# Designing a minibinder for an Immunity protein 30 domain

The target is an Immunity protein 30 domain-containing protein, possibly just one domain of it.

Target sequence: MFTDTLSSFLEKLASEEDLDEWYLSTFIDENIYSLSPTEAFEFSSHVIKLIKEKAPPDYTYELLSILLALQRQSNTTQIPETLKNSLNLFDDLIKKNPEKYVLNLAHELAQNYRIKL

Starting 70-residue binder: MNLLFGGNPRSQLETAQKILENAPPDELDDIAEEIFEVLLERAKEGGPSAKELYASIKEDLQEVVEERKQ

This is the structural model for those sequences.
Amino acid sequence: MFTDTLSSFLEKLASEEDLDEWYLSTFIDENIYSLSPTEAFEFSSHVIKLIKEKAPPDYTYELLSILLALQRQSNTTQIPETLKNSLNLFDDLIKKNPEKYVLNLAHELAQNYRIKL
Amino acid sequence: MNLLFGGNPRSQLETAQKILENAPPDELDDIAEEIFEVLLERAKEGGPSAKELYASIKEDLQEVVEERKQ
Repeated sequence: MFTDTLSSFLEKLASEEDLDEWYLSTFIDENIYSLSPTEAFEFSSHVIKLIKEKAPPDYTYELLSILLALQRQSNTTQIPETLKNSLNLFDDLIKKNPEKYVLNLAHELAQNYRIKL
Repeated sequence: MNLLFGGNPRSQLETAQKILENAPPDELDDIAEEIFEVLLERAKEGGPSAKELYASIKEDLQEVVEERKQ
């Protein structure tokens, strides 16, 4: 199940093991591109919840990349319920960690969801 | 550029960004071109999402280069 697979992926990120160069792209290729649009939309809600609850120091790149892949796979600009309750999420992520990748991933996600930053 | 290419895409982006932010102005374009060539070669070895991730990394780094020139 996607949520169990994502949890296992995040546990691997938290370990001290060296990450394979293709760790993130392999996860996306194997677990997201096979989803139906409906499944991808539902799992987007779960990933948004994780971003909100885990207060990410180390996984922001991975979670935003996964969310973007899910949003694209869902083939919709509809805003998931967990994001409707936190429309300032992307602004807050940028404020806490203004790295280039956070800025660009958050802006692209906001643009795709039609959320003005 | 061997410092850039041990590790994963997030590490590669962070390393490349620091290299470009600290590059001497008269070397910036040459260094950026070398980085972009390596990213292109790495992307050929990955699957579909790897190509998209490396394209996103290149776009981010191009913004760093343009910001240095302003």

The target's site combines loops, including L19 to W22 and P57 to Y59, with helices bearing Y23, S25, Y61, K100 and N104. All structures and binding effects here come from computational prediction, not experiment. Each variant is built on, and compared with, the best design so far, called the template.

## 1. G46Q

What is your verdict on G46Q: a help, a hindrance or neither? A predicted hindrance. Binder G46 sits in a loop and grazes target W22; with glutamine, no reliable binding arrangement emerges. The loop may need glycine's small size or backbone freedom.

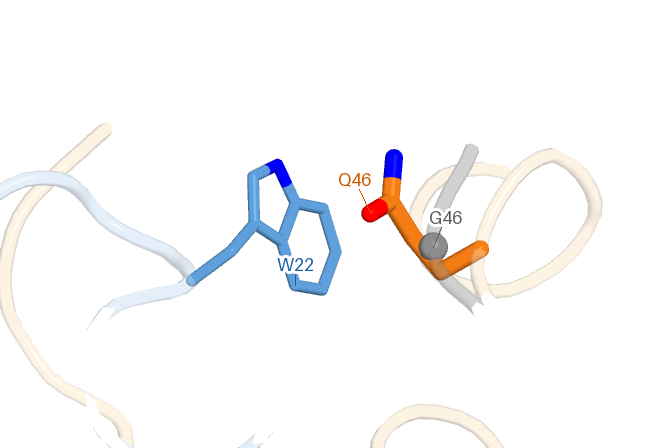
G46Q beside target W22, with the old side chain gray, the new one orange and target residues blue. In every panel, a dashed line is a polar contact in that particular model; the description keeps to bonds found in a majority of the models.

## 2. G7A, E45G and G46S

Do G7A, E45G and G46S make the association less stable? Yes, in the prediction. The binder's loop glycines brush target E21 and W22, while E45, in helix 2, rests against W22. The variant's placement is uncertain. Removing E45's side chain could matter, but no mutation is isolated.

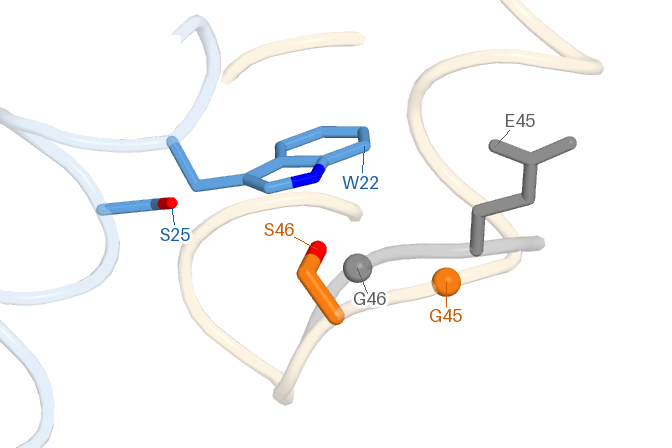
E45G and G46S with target W22 and S25.

## 3. Q17R

Would you label Q17R a gain, a loss or neutral? A computed loss. Binder Q17, in helix 1, lightly touches target E99 and K100. Arginine yields no dependable complex, perhaps because its positive charge sits poorly near K100.

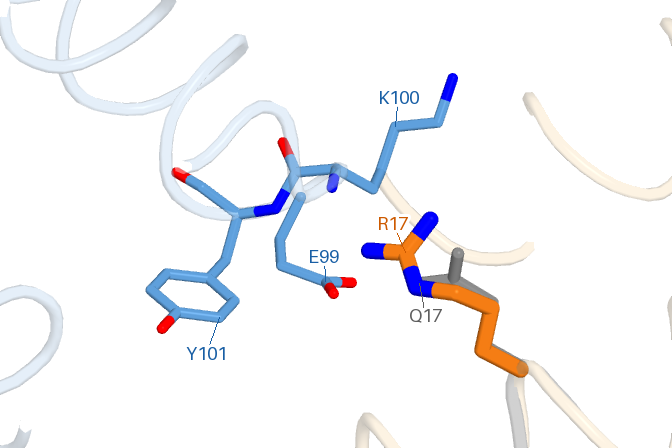
Q17R laid onto the template's pose, near target E99, K100 and Y101.

## 4. R10E and Y54W

Do R10E and Y54W help binding or hinder it? They are expected to hinder it. Binder R10, in helix 1, hydrogen-bonds to target D58's backbone and lies against Y61. Binder Y54, in helix 3, hydrogen-bonds to target E21 and touches W22. Charge reversal or loss of the hydroxyl could explain why the variant has no clear placement.

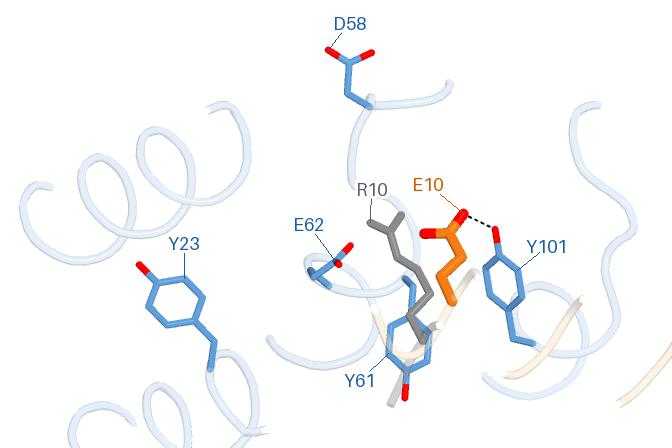
R10E with target D58, Y61 and E62.

## 5. S49M

Does S49M destabilize the association? Yes, as modelled. Binder S49, in helix 3, nestles among target S25, I28 and Y33, hydrogen-bonding to D29 and the S25 backbone. Methionine gives no trustworthy fit and is probably too long for this space.

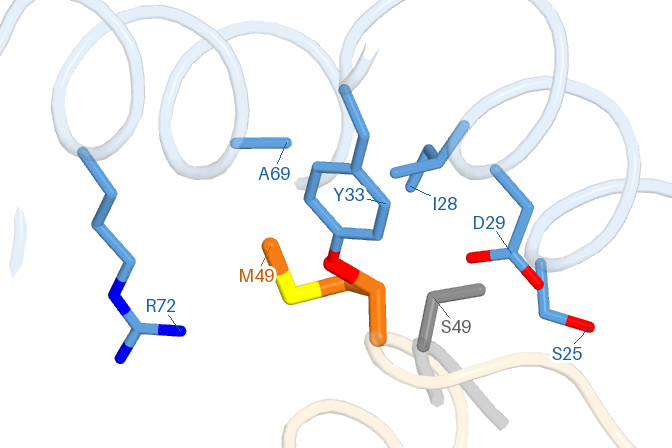
S49M among target S25, I28, D29 and Y33.

## 6. G7K, R10H and L53Y

Are G7K, R10H and L53Y together a gain, a loss or neutral? A predicted loss. In the template, binder G7 skims target E21, R10 reaches D58 and Y61, and L53, in helix 3, leans on L24 and S25. The variant cannot be placed reliably. Histidine's shorter reach and tyrosine's bulk are both suspects.

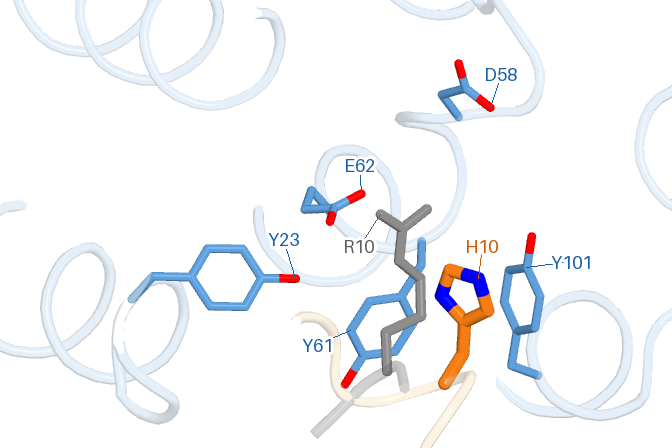
R10H with target D58, Y61 and E62.

## 7. L53E

What would you say of L53E: help, hindrance or neither? A predicted help, and this becomes the template. Binder position 53 trades leucine's contacts with target L24 and S25 for contact and a hydrogen bond with Y61. A carboxylate suits a tyrosine hydroxyl, which may outweigh binder P9 losing touch with target Y23.

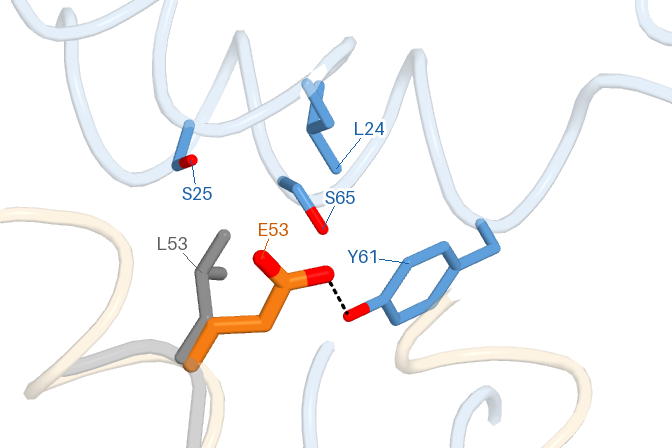
L53E with target L24, S25 and Y61.

## 8. Q12H, E63W and E67D

Is the association less stable with Q12H, E63W and E67D? Yes, by computation. Binder Q12, in helix 1, now only brushes target E21. In helix 3, E63 hydrogen-bonds to target N104, and E67 forms a salt bridge with K100. The variant's position is unresolved; bulky tryptophan and shorter aspartate may disturb these polar links.

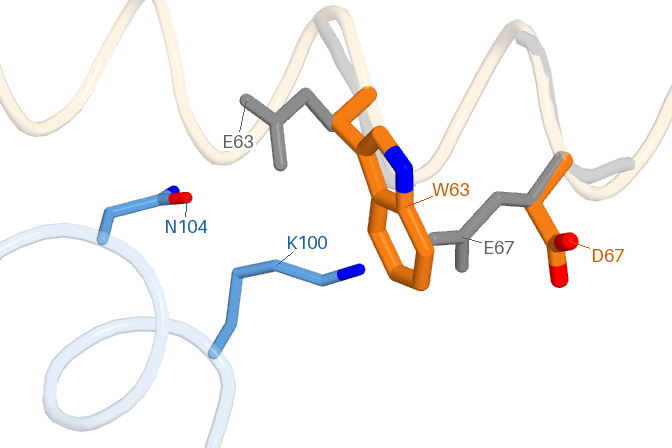
E63W and E67D laid onto the template's pose, near target K100 and N104.

## 9. G46Q

On the template carrying E53, is G46Q a gain, a loss or neutral? A modelled loss. Binder G46 still skims target W22, and glutamine again leaves the binding arrangement uncertain, suggesting a local constraint that L53E does not relieve.

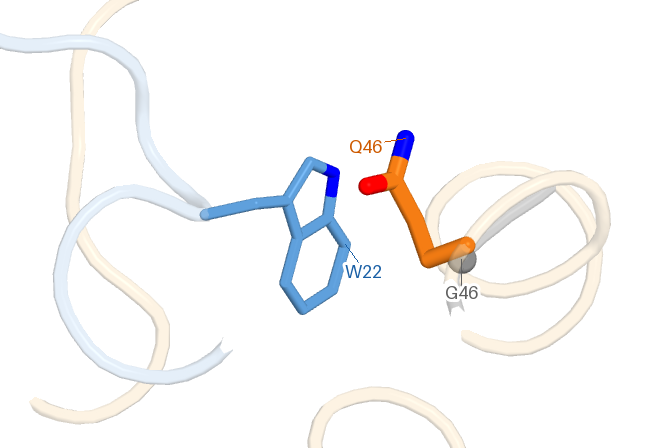
G46Q next to target W22.

## 10. S49A

How do you judge S49A: helpful, harmful or neither? It is predicted to help greatly and is carried forward. Binder A49 gives up serine's side-chain hydrogen bonds but keeps its backbone bond to target D29 and its contacts with S25, I28 and Y33. Binder P48 also comes to rest on target Y33.

Alanine favors helices and has no hydroxyl to strip of water. Given methionine's result, small size probably matters more here than hydrophobicity alone.

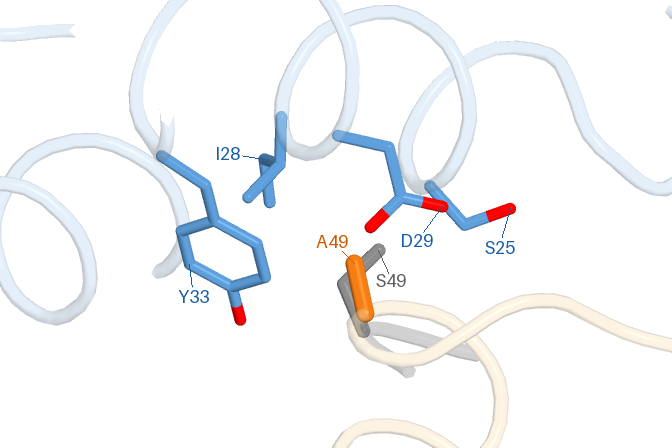
S49A among target S25, I28, D29 and Y33.

## 11. I57M

Does I57M make the complex less stable? Yes, according to the prediction. Neither side chain at this position in binder helix 3 touches the target consistently, so the contacts do not explain the result.

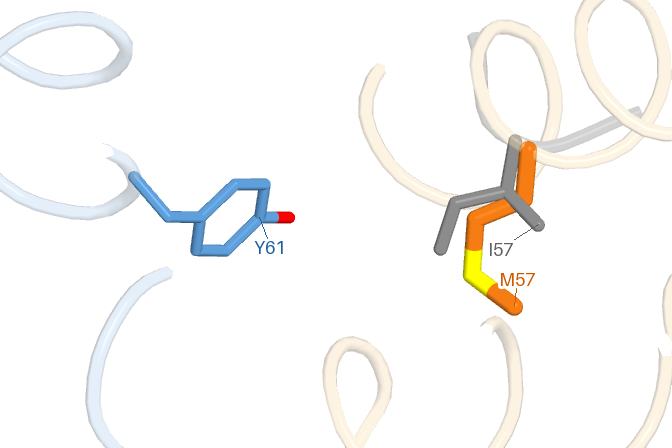
I57M with target Y61.

## 12. N8Y, A49Q and A50M

Which label fits N8Y, A49Q and A50M: gain, loss or neutral? A large predicted loss. Binder loop residue N8 lies against target E21 and Y23, A49 fits among S25, I28 and Y33, and A50, in helix 3, meets W22. All three grow, and no credible complex results. Crowding is plausible, though no single mutation can be blamed.

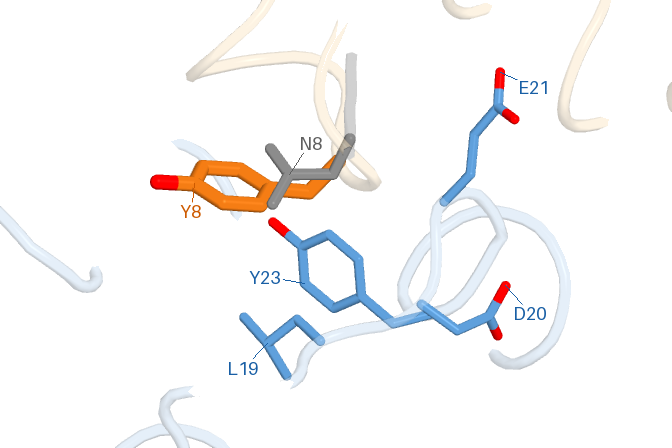
N8Y laid onto the template's pose, near target L19, E21 and Y23.

## 13. G46Q

With both A49 and E53 present, does G46Q help or hinder? It is a large computed hindrance. Glycine's slight contact with target W22 again gives way to an uncertain placement. The steeper drop may simply reflect comparison with a better template.

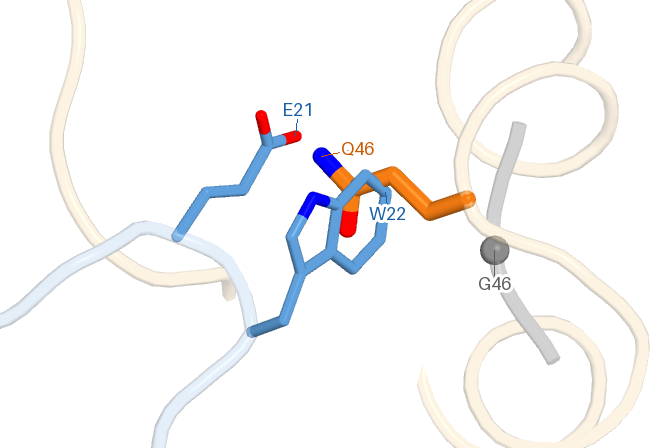
G46Q laid onto the template's pose, near target E21 and W22.

## 14. N8P and E63D

Do N8P and E63D destabilize the association? No, it is predicted to become more stable, and both are kept. Binder position 8 retains target Y23 and exchanges E21 for L19. D63 lacks E63's steady links to target K100 and N104. Binder R10 gains contact and a hydrogen bond with target Y101 but loses a salt bridge to E62.

Proline may stiffen the loop while offering a nonpolar surface, although the two mutations' effects cannot be separated.

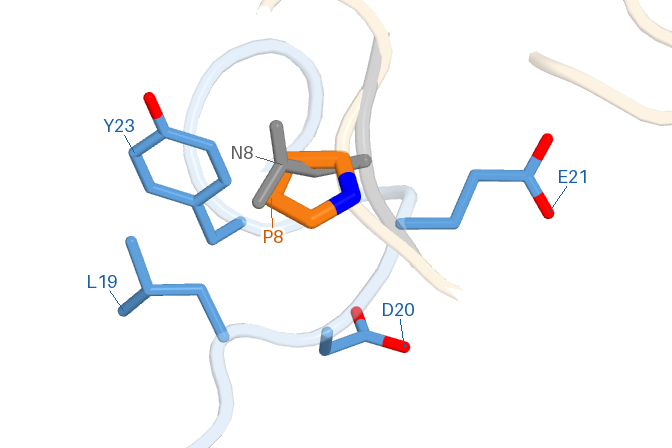
N8P with target L19, E21 and Y23.

## 15. G7I, P9S and S56Q

Do G7I, P9S and S56Q amount to a gain, a loss or neither? A modelled gain, giving a new template. Binder I7, like glycine, only grazes target E21. In helix 1, P9's contact with E21 becomes a backbone-to-backbone hydrogen bond from S9, which has the amide hydrogen that proline lacks. In helix 3, Q56 reaches target L105, where serine had no steady partner.

Binder R10 regains its bonds to target D58 and E62 while loosening against Y101, and binder L13 meets target Y61. The credit belongs to the group.

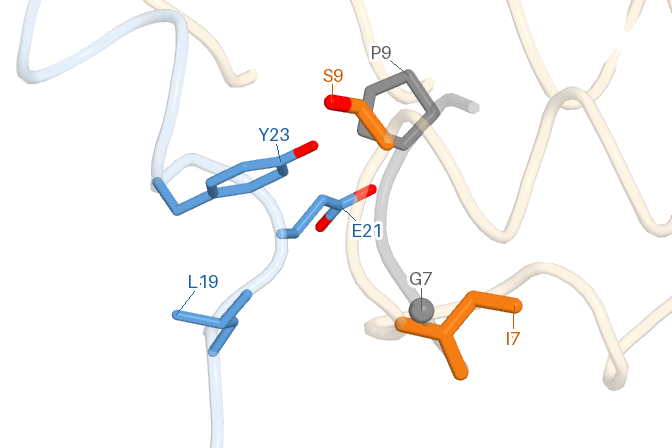
P9S and G7I with target L19, E21 and Y23.

## 16. V64Q

Is V64Q a help, a hindrance or neither? A predicted hindrance. Binder V64, in helix 3, brushes target K100, whereas glutamine finds no steady partner. Hydrogen bonds from binder R10 to target Y101 and binder Q17 to target E99 also disappear, as does binder D60's contact with K100. The binder may have shifted slightly.

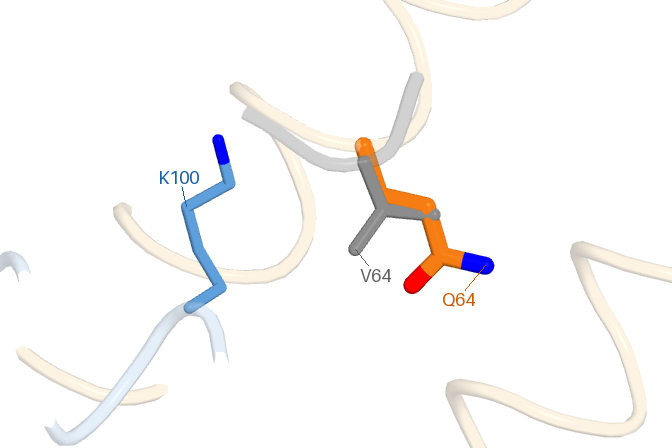
V64Q near target K100.

## What this target wants

The best design is variant 15, carrying G7I, N8P, P9S, S49A, L53E, S56Q and E63D. It is predicted to bind far better than the start, with a confidently modelled interface.

Final sequence: MNLLFGIPSRSQLETAQKILENAPPDELDDIAEEIFEVLLERAKEGGPAAKEEYAQIKEDLQDVVEERKQ

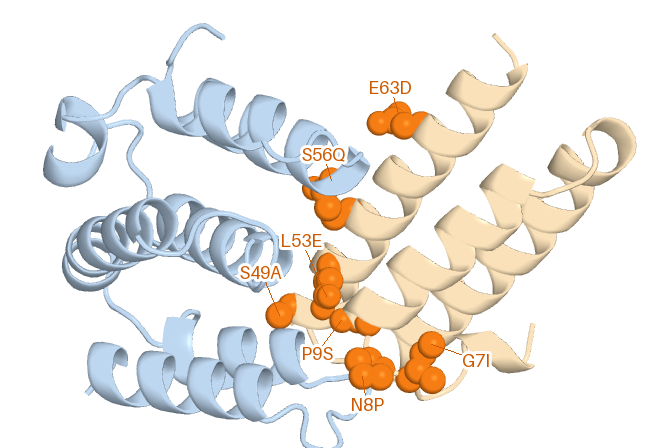
The final complex, with the target pale blue, the binder pale orange and side chains that differ from the start as orange spheres.

The predictions favor alanine at binder position 49, against target S25, I28 and Y33, and glutamate at 53, hydrogen-bonded to target Y61. These gains are the best supported, since each comes from a single mutation. Binder P8 against target L19 and Y23, S9 bonding to the E21 backbone, and Q56 against L105 are favored only as parts of groups.

Retained binder residues carry much of the modelled interface. R10's long, positive side chain reaches target E62, Y101 and the P57 and D58 backbones, and hydrophobic L13 meets Y61 and Y101. Binder Q12 and R42 engage target E21, Q17 bonds to E99, and E52 pairs with R72. Binder R42, E45, A50 and Y54 surround target W22. Acidic binder D60, D63 and E67 face target K100 and N104, with D63 making contact in the final model.

The predictions argue for keeping binder G46 and a small residue at 49, and against Q17R, I57M and V64Q. Replacing R10 also looks risky, though it is only tested alongside other mutations.